Interviewer: What is the target?

Designer: A peptidylprolyl isomerase, or possibly one domain of it, from the FCB group of bacteria.

Interviewer: The target sequence is: MRAAHIVVDNEALAEVLLTKAKAGADFSLLARTHSKDPSGSDGGDLGPFKPGDLIPAFEQLVQSLAPGDVGGALKTPRGFHVIKRIY

The starting binder, a nanobody numbered sequentially along its chain, is: EVQLVESGGGLVQPGGSLRLSCAASGGTLGDNVMGWFRQAPGKEREFVAAIDMVDGTAAYADSVKGRFTISADNSKNTAYLQMNSLKPEDTAVYYCAKEWNRGQADWGQGTLVTVSS

In silico complex, binder last:
Amino acid sequence: MRAAHIVVDNEALAEVLLTKAKAGADFSLLARTHSKDPSGSDGGDLGPFKPGDLIPAFEQLVQSLAPGDVGGALKTPRGFHVIKRIY
Amino acid sequence: EVQLVESGGGLVQPGGSLRLSCAASGGTLGDNVMGWFRQAPGKEREFVAAIDMVDGTAAYADSVKGRFTISADNSKNTAYLQMNSLKPEDTAVYYCAKEWNRGQADWGQGTLVTVSS
Repeated sequence: MRAAHIVVDNEALAEVLLTKAKAGADFSLLARTHSKDPSGSDGGDLGPFKPGDLIPAFEQLVQSLAPGDVGGALKTPRGFHVIKRIY
Repeated sequence: EVQLVESGGGLVQPGGSLRLSCAASGGTLGDNVMGWFRQAPGKEREFVAAIDMVDGTAAYADSVKGRFTISADNSKNTAYLQMNSLKPEDTAVYYCAKEWNRGQADWGQGTLVTVSS
């Protein structure tokens, strides 16, 4: 599986970004603009991962998405995540 | 220097409506997202609604979708929350928040909404 994410500190911003991404906004641009995670400079791309590599809740959300779909906002200790499945 | 002032709270019967306002004064420049949160006694503060003040993109918590509408008037630097079909479960202190860069928010003093017969 492969996914990208946007990580922000506040829930209101995350929910707005989720809405924009579901409406077709450029996910990579949103990540470069808003994400506090290091991956944000690369469009939020986490690269390929296998089951067990990431937090279970994150992987379950990605598995529930079709490729290209966006989900969230997922709360973790790192903040609020907007998540896009790449494949 | 930014001040947020909530208004419009009050006592209303179930099924009623209220319109909350969040007026920003001082400098609200550079921040695109304003949000509404609420806190009932003994509960954690929860997200209600948010709006991008520039393009009008709105987001809602599932518990209020279809009943609440958030809007913005940039000429007045004000966000509004229209609350319809109010339920006793909506009773809370409602806070507006301006989202800062880097995830910090300024909070208003809150406005009490009581839904009770």

Where is the site?

Designer: Along the target's helix from E11 to K20, plus nearby N10, T33, H34 and K36. All structures and binding effects here come from prediction, not laboratory testing.

Interviewer: I'll name binder residues, then the target residues they touch. The first step makes E99→P, N101→S and Q104→P in CDR3. E99 contacts A12 and hydrogen-bonds to N10; the others lack steady contacts. Does predicted affinity rise or fall?

Designer: It rises, making this the working design. P99 packs against target N10 and L13, while S101 hydrogen-bonds to the backbones of D9 and H34. Proline may stiffen the loop, though no replacement is tested alone.

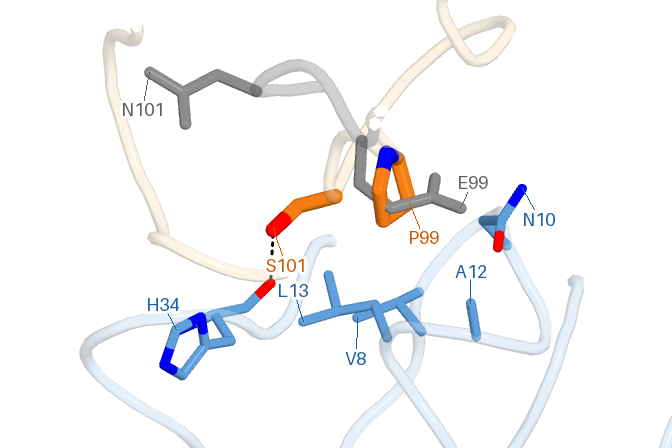
E99→P and N101→S near target N10, L13 and H34, with old side chains gray, new ones orange and target residues blue. Throughout, dashed lines are the polar contacts of just the one model drawn; some don't hold up in repeat predictions, and the text doesn't count them.

Interviewer: Next come D52→T and T57→G in CDR2, with S101→L. D52 salt-bridges K20, T57 touches V16, T19 and K20, and S101 bonds to D9 and H34. Good or bad for predicted binding?

Designer: Very bad, and no reliable pose emerges. Removing a charge partner, a packing side chain and a hydroxyl together probably costs too much.

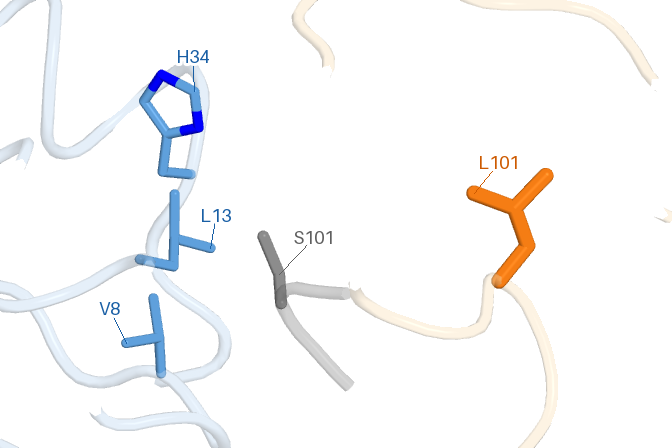
S101→L overlaid on the earlier pose, near target V8, L13 and H34.

Interviewer: Take V33→L in CDR1 and A58→V in CDR2. V33 rests on L13 and V16; A58 grazes T19. Does modelled binding stay intact?

Designer: No, it suffers badly. Both keep their contacts, but binder P99 loses target L13. Added bulk may push the partners apart.

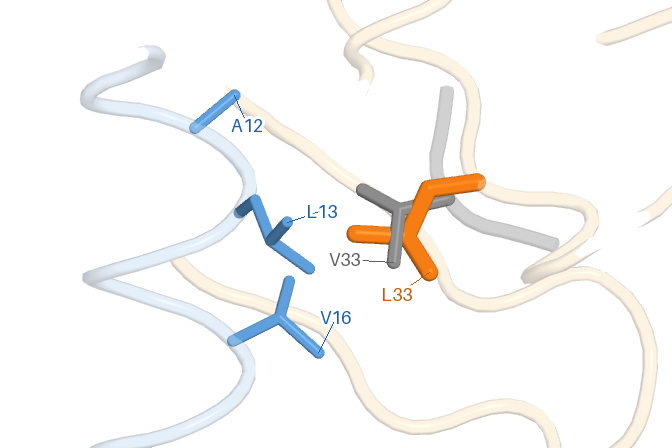
V33→L beside target A12, L13 and V16.

Interviewer: Now G30→S, at a CDR1 position without steady contacts, and G103→R, where the backbone bonds to D9. Is tighter binding predicted?

Designer: Yes, and this becomes the working design. R103 only brushes target D9, but binder S101 trades its backbone-directed bonds for packing and hydrogen bonding with H34, and R102 bonds to target S35's backbone. A resettled CDR3 may explain it.

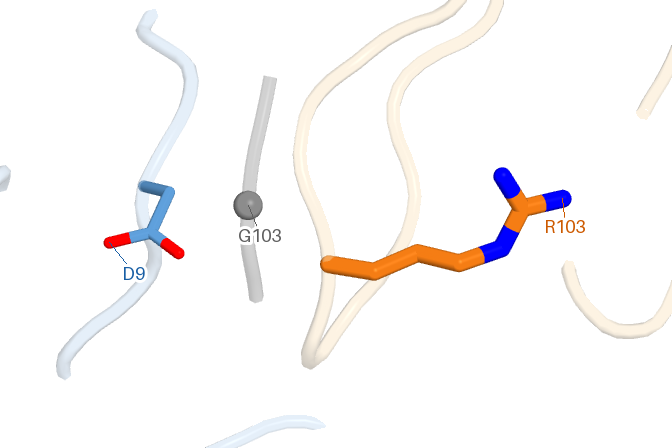
G103→R beside target D9.

Interviewer: Consider A50→V and A105→S. A50 in CDR2 sits against A12; A105 grazes N10. Is the binder predicted to be less sticky toward the target?

Designer: Yes, far less, with no dependable pose. Alanine against alanine suggests a close fit with little room for valine.

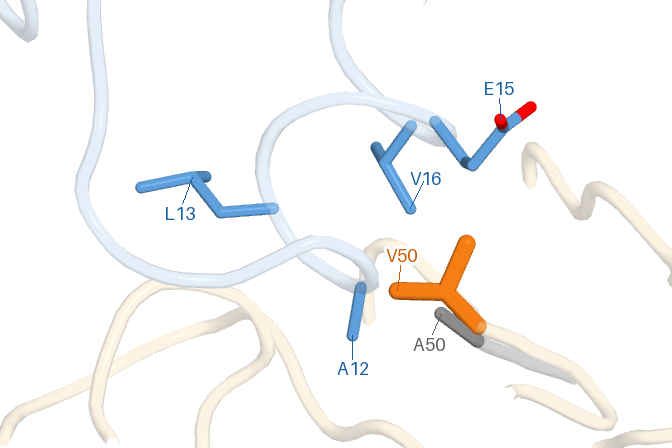
A50→V overlaid on the earlier pose, near target A12, L13, E15 and V16.

Interviewer: What about L29→S and D31→T in CDR1, with W100→D? L29 has no steady partner, D31 grazes H34, and W100 grazes L13. Is predicted affinity gained or lost?

Designer: Gained, so all three enter the working design. T31 packs on target L13, while S29 and D100 make no steady contact and binder R102 loses its bond. Threonine's methyl group plausibly suits leucine better than aspartate's charge.

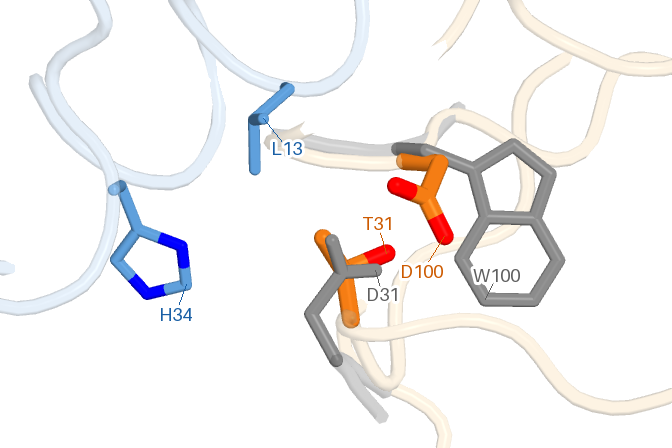
D31→T and W100→D near target L13 and H34.

Interviewer: Then T31→S, P99→S and R102→E. T31 touches L13, P99 touches N10 and L13, and R102 has no steady partner. Good or bad, as modelled?

Designer: Very bad. S99 hydrogen-bonds to target N10, but neither serine holds L13, and binder S101 loses H34. Lost nonpolar packing probably contributes.

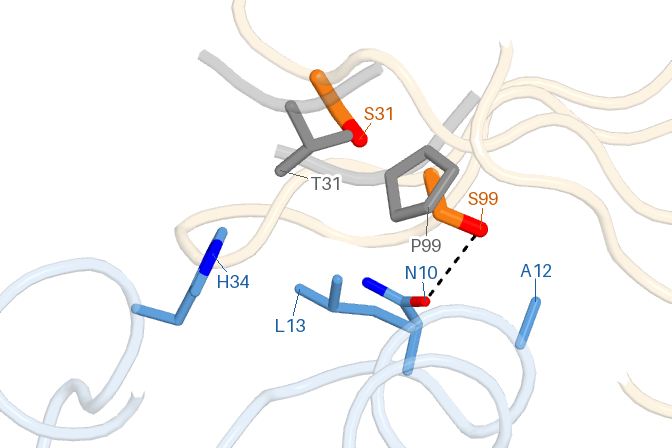
P99→S and T31→S near target N10, L13 and H34.

Interviewer: This step has T31→G, I51→Y and D52→P. T31 contacts L13, I51 skims V16, and D52 pairs with K20. Is predicted binding preserved?

Designer: No, it is severely impaired and the pose is uncertain. The packing methyl and a charge partner disappear, and proline may distort CDR2.

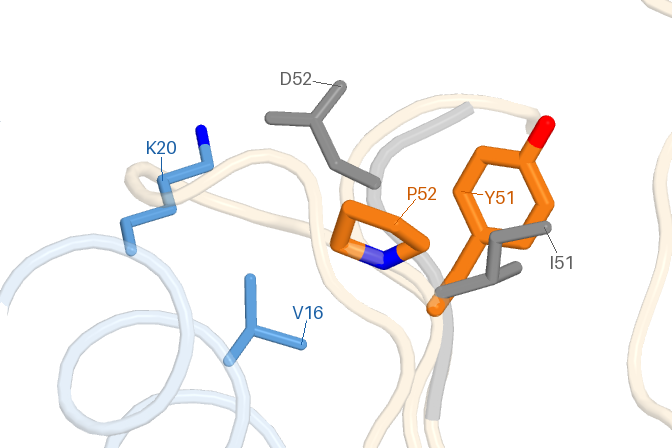
D52→P and I51→Y overlaid on the earlier pose, near target V16 and K20.

Interviewer: Try I51→L, A59→R and S101→T. I51 skims V16, A59 in CDR2 touches E15, and S101 hydrogen-bonds to H34. Does the modelled variant bind more tightly?

Designer: No, more weakly. R59 gains a salt bridge to target E15, while T101 touches H34 without the hydrogen bond. The exposed charge pair may not repay that loss.

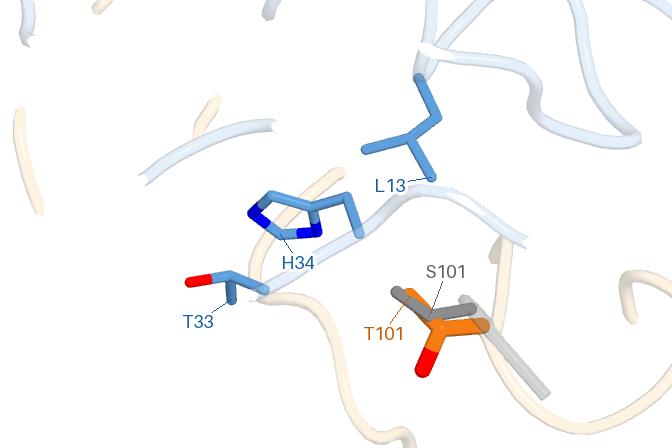
S101→T near target L13, T33 and H34.

Interviewer: Now G35→T with A59→R. G35 lies just within reach of A12, and A59 meets E15. Less sticky in the prediction?

Designer: Much less, with no trustworthy pose. R59 allowed a pose in the previous step, so I suspect crowding at binder position 35.

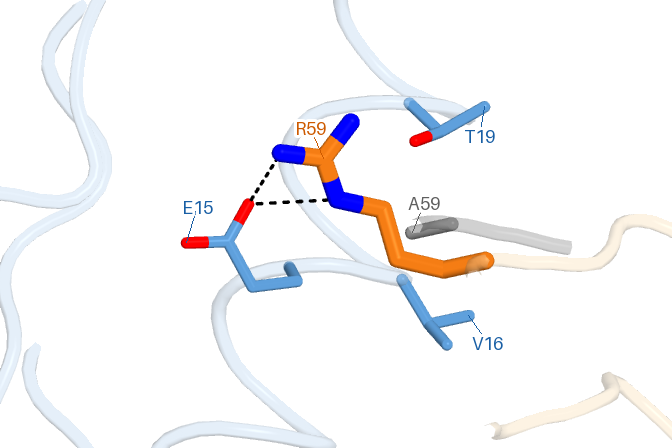
A59→R near target E15, V16 and T19.

Interviewer: Next, V54→L and P99→L. V54 in CDR2 has no steady contact; P99 lies against N10 and L13. Does computed affinity go up or down?

Designer: Down. L99 adds target A12, but the binder's framework residue F37 loses N10 and E11. The larger side chain may shift how the helix sits.

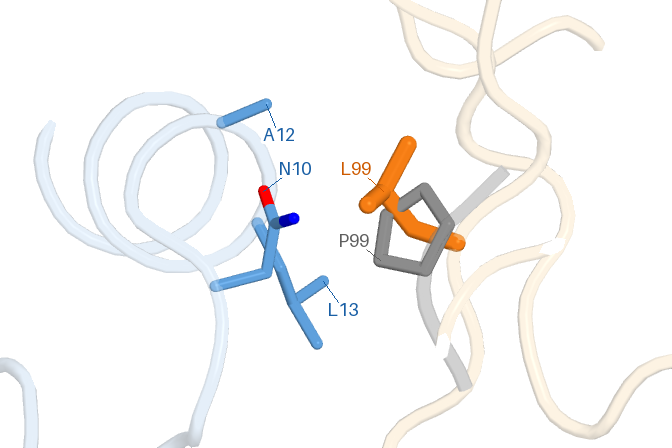
P99→L near target N10, A12 and L13.

Interviewer: How about T31→K, T57→R and P99→I? T31 and P99 share L13, P99 also meets N10, and T57 spans V16, T19 and K20. Good or bad for expected binding?

Designer: Very bad. K31 moves to target T33, R57 keeps only K20, and I99 only N10. Hydrophobic packing thins, and arginine beside lysine may add repulsion.

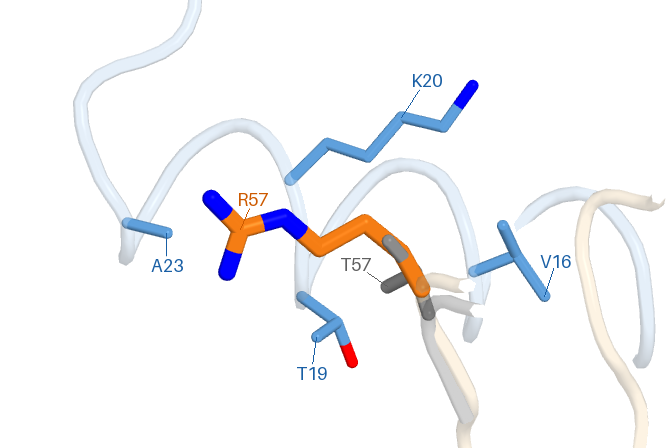
T57→R near target V16, T19 and K20.

Interviewer: Take V33→P, A59→T and R102→L. V33 now covers A12, L13 and V16, A59 touches E15, and R102 lacks steady contact. Does predicted binding hold up?

Designer: No, it drops sharply, leaving no credible pose. Proline removes a backbone hydrogen-bond donor and may deform the strand facing the helix.

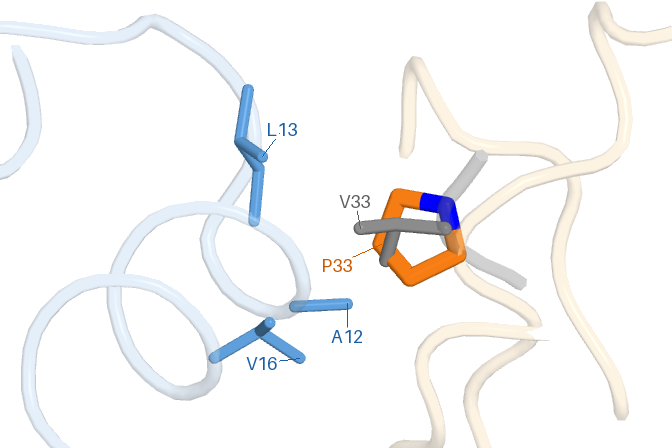
V33→P near target A12, L13 and V16.

Interviewer: Then V33→A, I51→E and P99→Q. V33 covers the same patch, I51 skims V16, and P99 meets N10 and L13. Is the predicted grip tighter?

Designer: No, far weaker. A33 retains only target L13, which Q99 loses while bonding to A12's backbone. New polar bonds apparently cannot replace the packing, and E51 may disturb the fold.

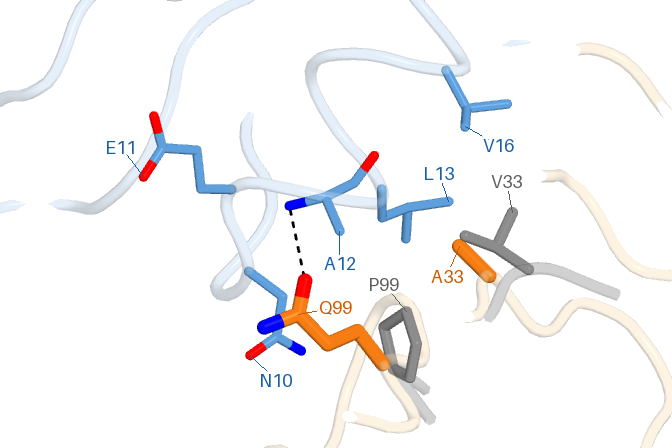
P99→Q and V33→A near target N10, A12, L13 and V16.

Interviewer: Consider P99→I with S101→T. P99 touches N10 and L13; S101 bonds to H34. Does modelled stickiness decline?

Designer: Yes. I99 adds target A12, but binder F37 loses N10 and E11, as with leucine, and T101 scarcely reaches H34. Extra bulk seems to displace useful contacts.

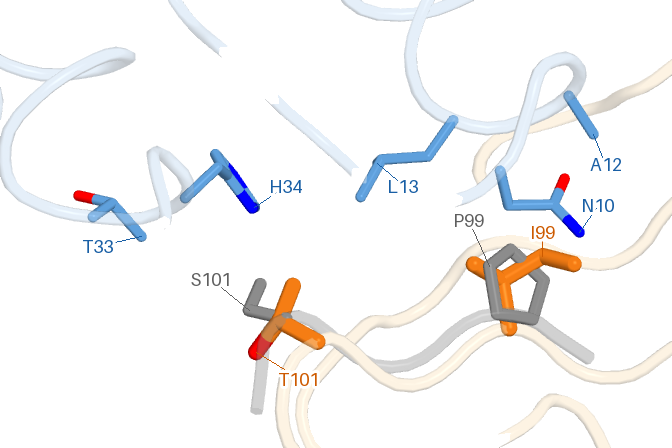
P99→I and S101→T near target N10, A12, L13 and H34.

Interviewer: Now G35→K and I51→L, where the old residues graze A12 and V16 respectively. A gain or loss in predicted affinity?

Designer: A large loss, with the pose unresolved. L51 permitted a pose earlier, so lysine is the likelier cause, again suggesting little space at binder position 35.

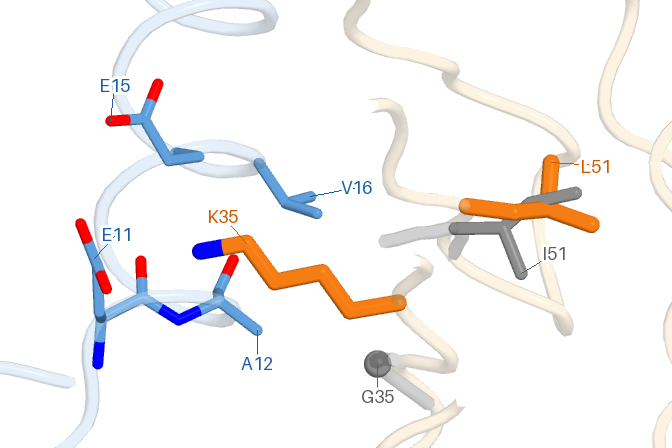
G35→K and I51→L near target A12, E15 and V16.

Interviewer: Next are A59→T, S101→Q and A105→K. A59 touches E15, S101 bonds to H34, and A105 grazes N10. Good or bad, by prediction?

Designer: Very bad. T59 adds target V16 and a hydrogen bond to T19, but Q101 loses H34, K105 has no steady partner, and binder F37 loses N10. Those losses presumably dominate.

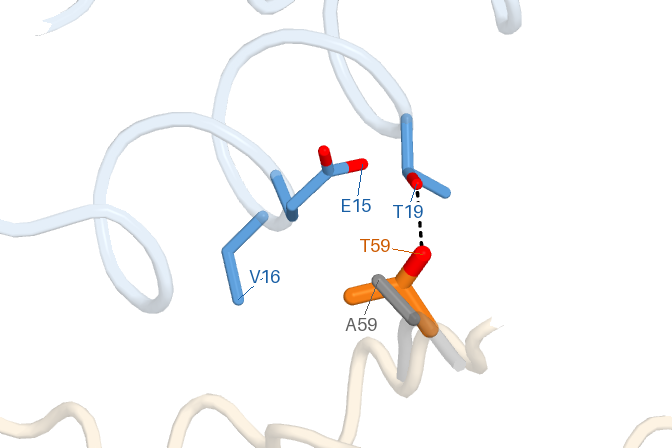
A59→T near target E15, V16 and T19.

Interviewer: What of A50→L and A58→G? A50 sits on A12, and A58 brushes T19. Is computed binding left intact?

Designer: No, it is greatly weakened, with no convincing pose. Like valine, leucine probably crowds target A12, though both came with another replacement.

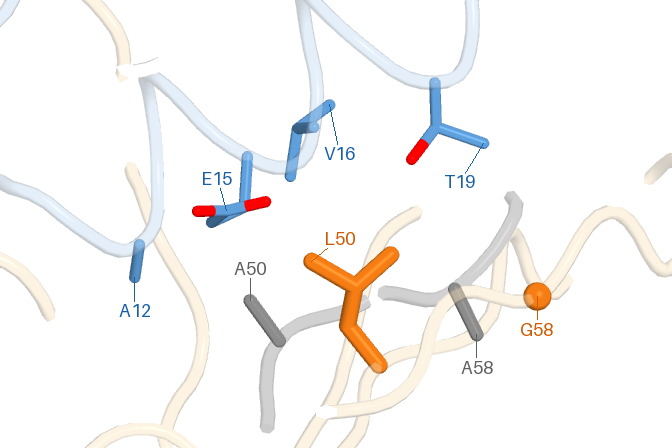
A50→L and A58→G near target A12, V16 and T19.

Interviewer: Take V33→E, D55→Q and T57→D. V33 covers A12, L13 and V16, D55 salt-bridges K20, and T57 spans V16, T19 and K20. Is binding predicted to tighten?

Designer: No, it is far weaker, and no pose is reliable. Charges replace residues facing a hydrophobic patch, likely at a desolvation cost, and a salt-bridge partner disappears.

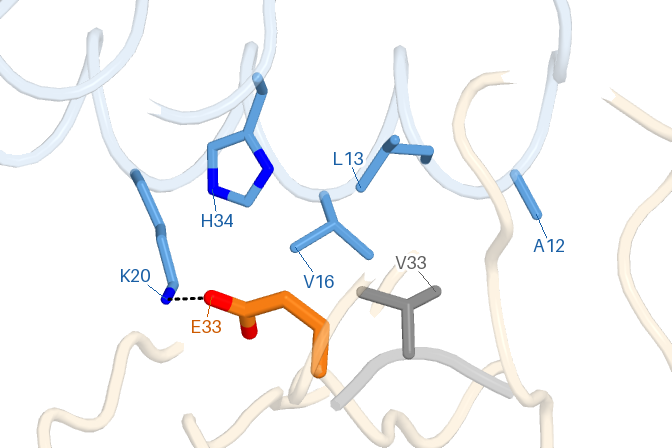
V33→E near target A12, L13 and V16.

Interviewer: Which design is best overall?

Designer: The one from step six, carrying L29→S, G30→S, D31→T, E99→P, W100→D, N101→S, G103→R and Q104→P. It is predicted to bind far better than the start, with a confidently modelled interface.

Its sequence is: EVQLVESGGGLVQPGGSLRLSCAASGGTSSTNVMGWFRQAPGKEREFVAAIDMVDGTAAYADSVKGRFTISADNSKNTAYLQMNSLKPEDTAVYYCAKPDSRRPADWGQGTLVTVSS

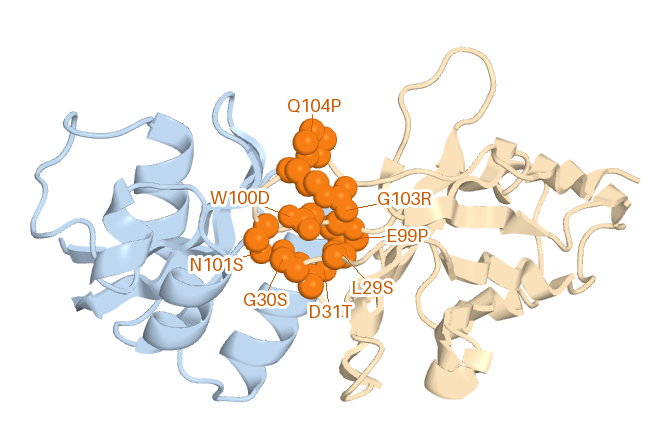
The final complex, with the target pale blue, the binder pale orange and changed side chains as orange spheres.

Interviewer: What does this target want from a binder?

Designer: The predictions favor compact packing around target A12, L13 and V16, supplied by binder T31, V33, A50, T57 and P99. The framework's aromatic F37 and F47 cover target N10, E11, A12 and E15, with small A59 alongside. At the edges, acidic D52 and D55 pair with target K20, and S101 offers a small hydrogen-bonding side chain to H34.

They disfavor bulk at binder positions 35 and 50, charge against the hydrophobic patch, and replacing V33, P99 or S101, even when new contacts appear. Because every step combines replacements, these individual preferences remain inferences.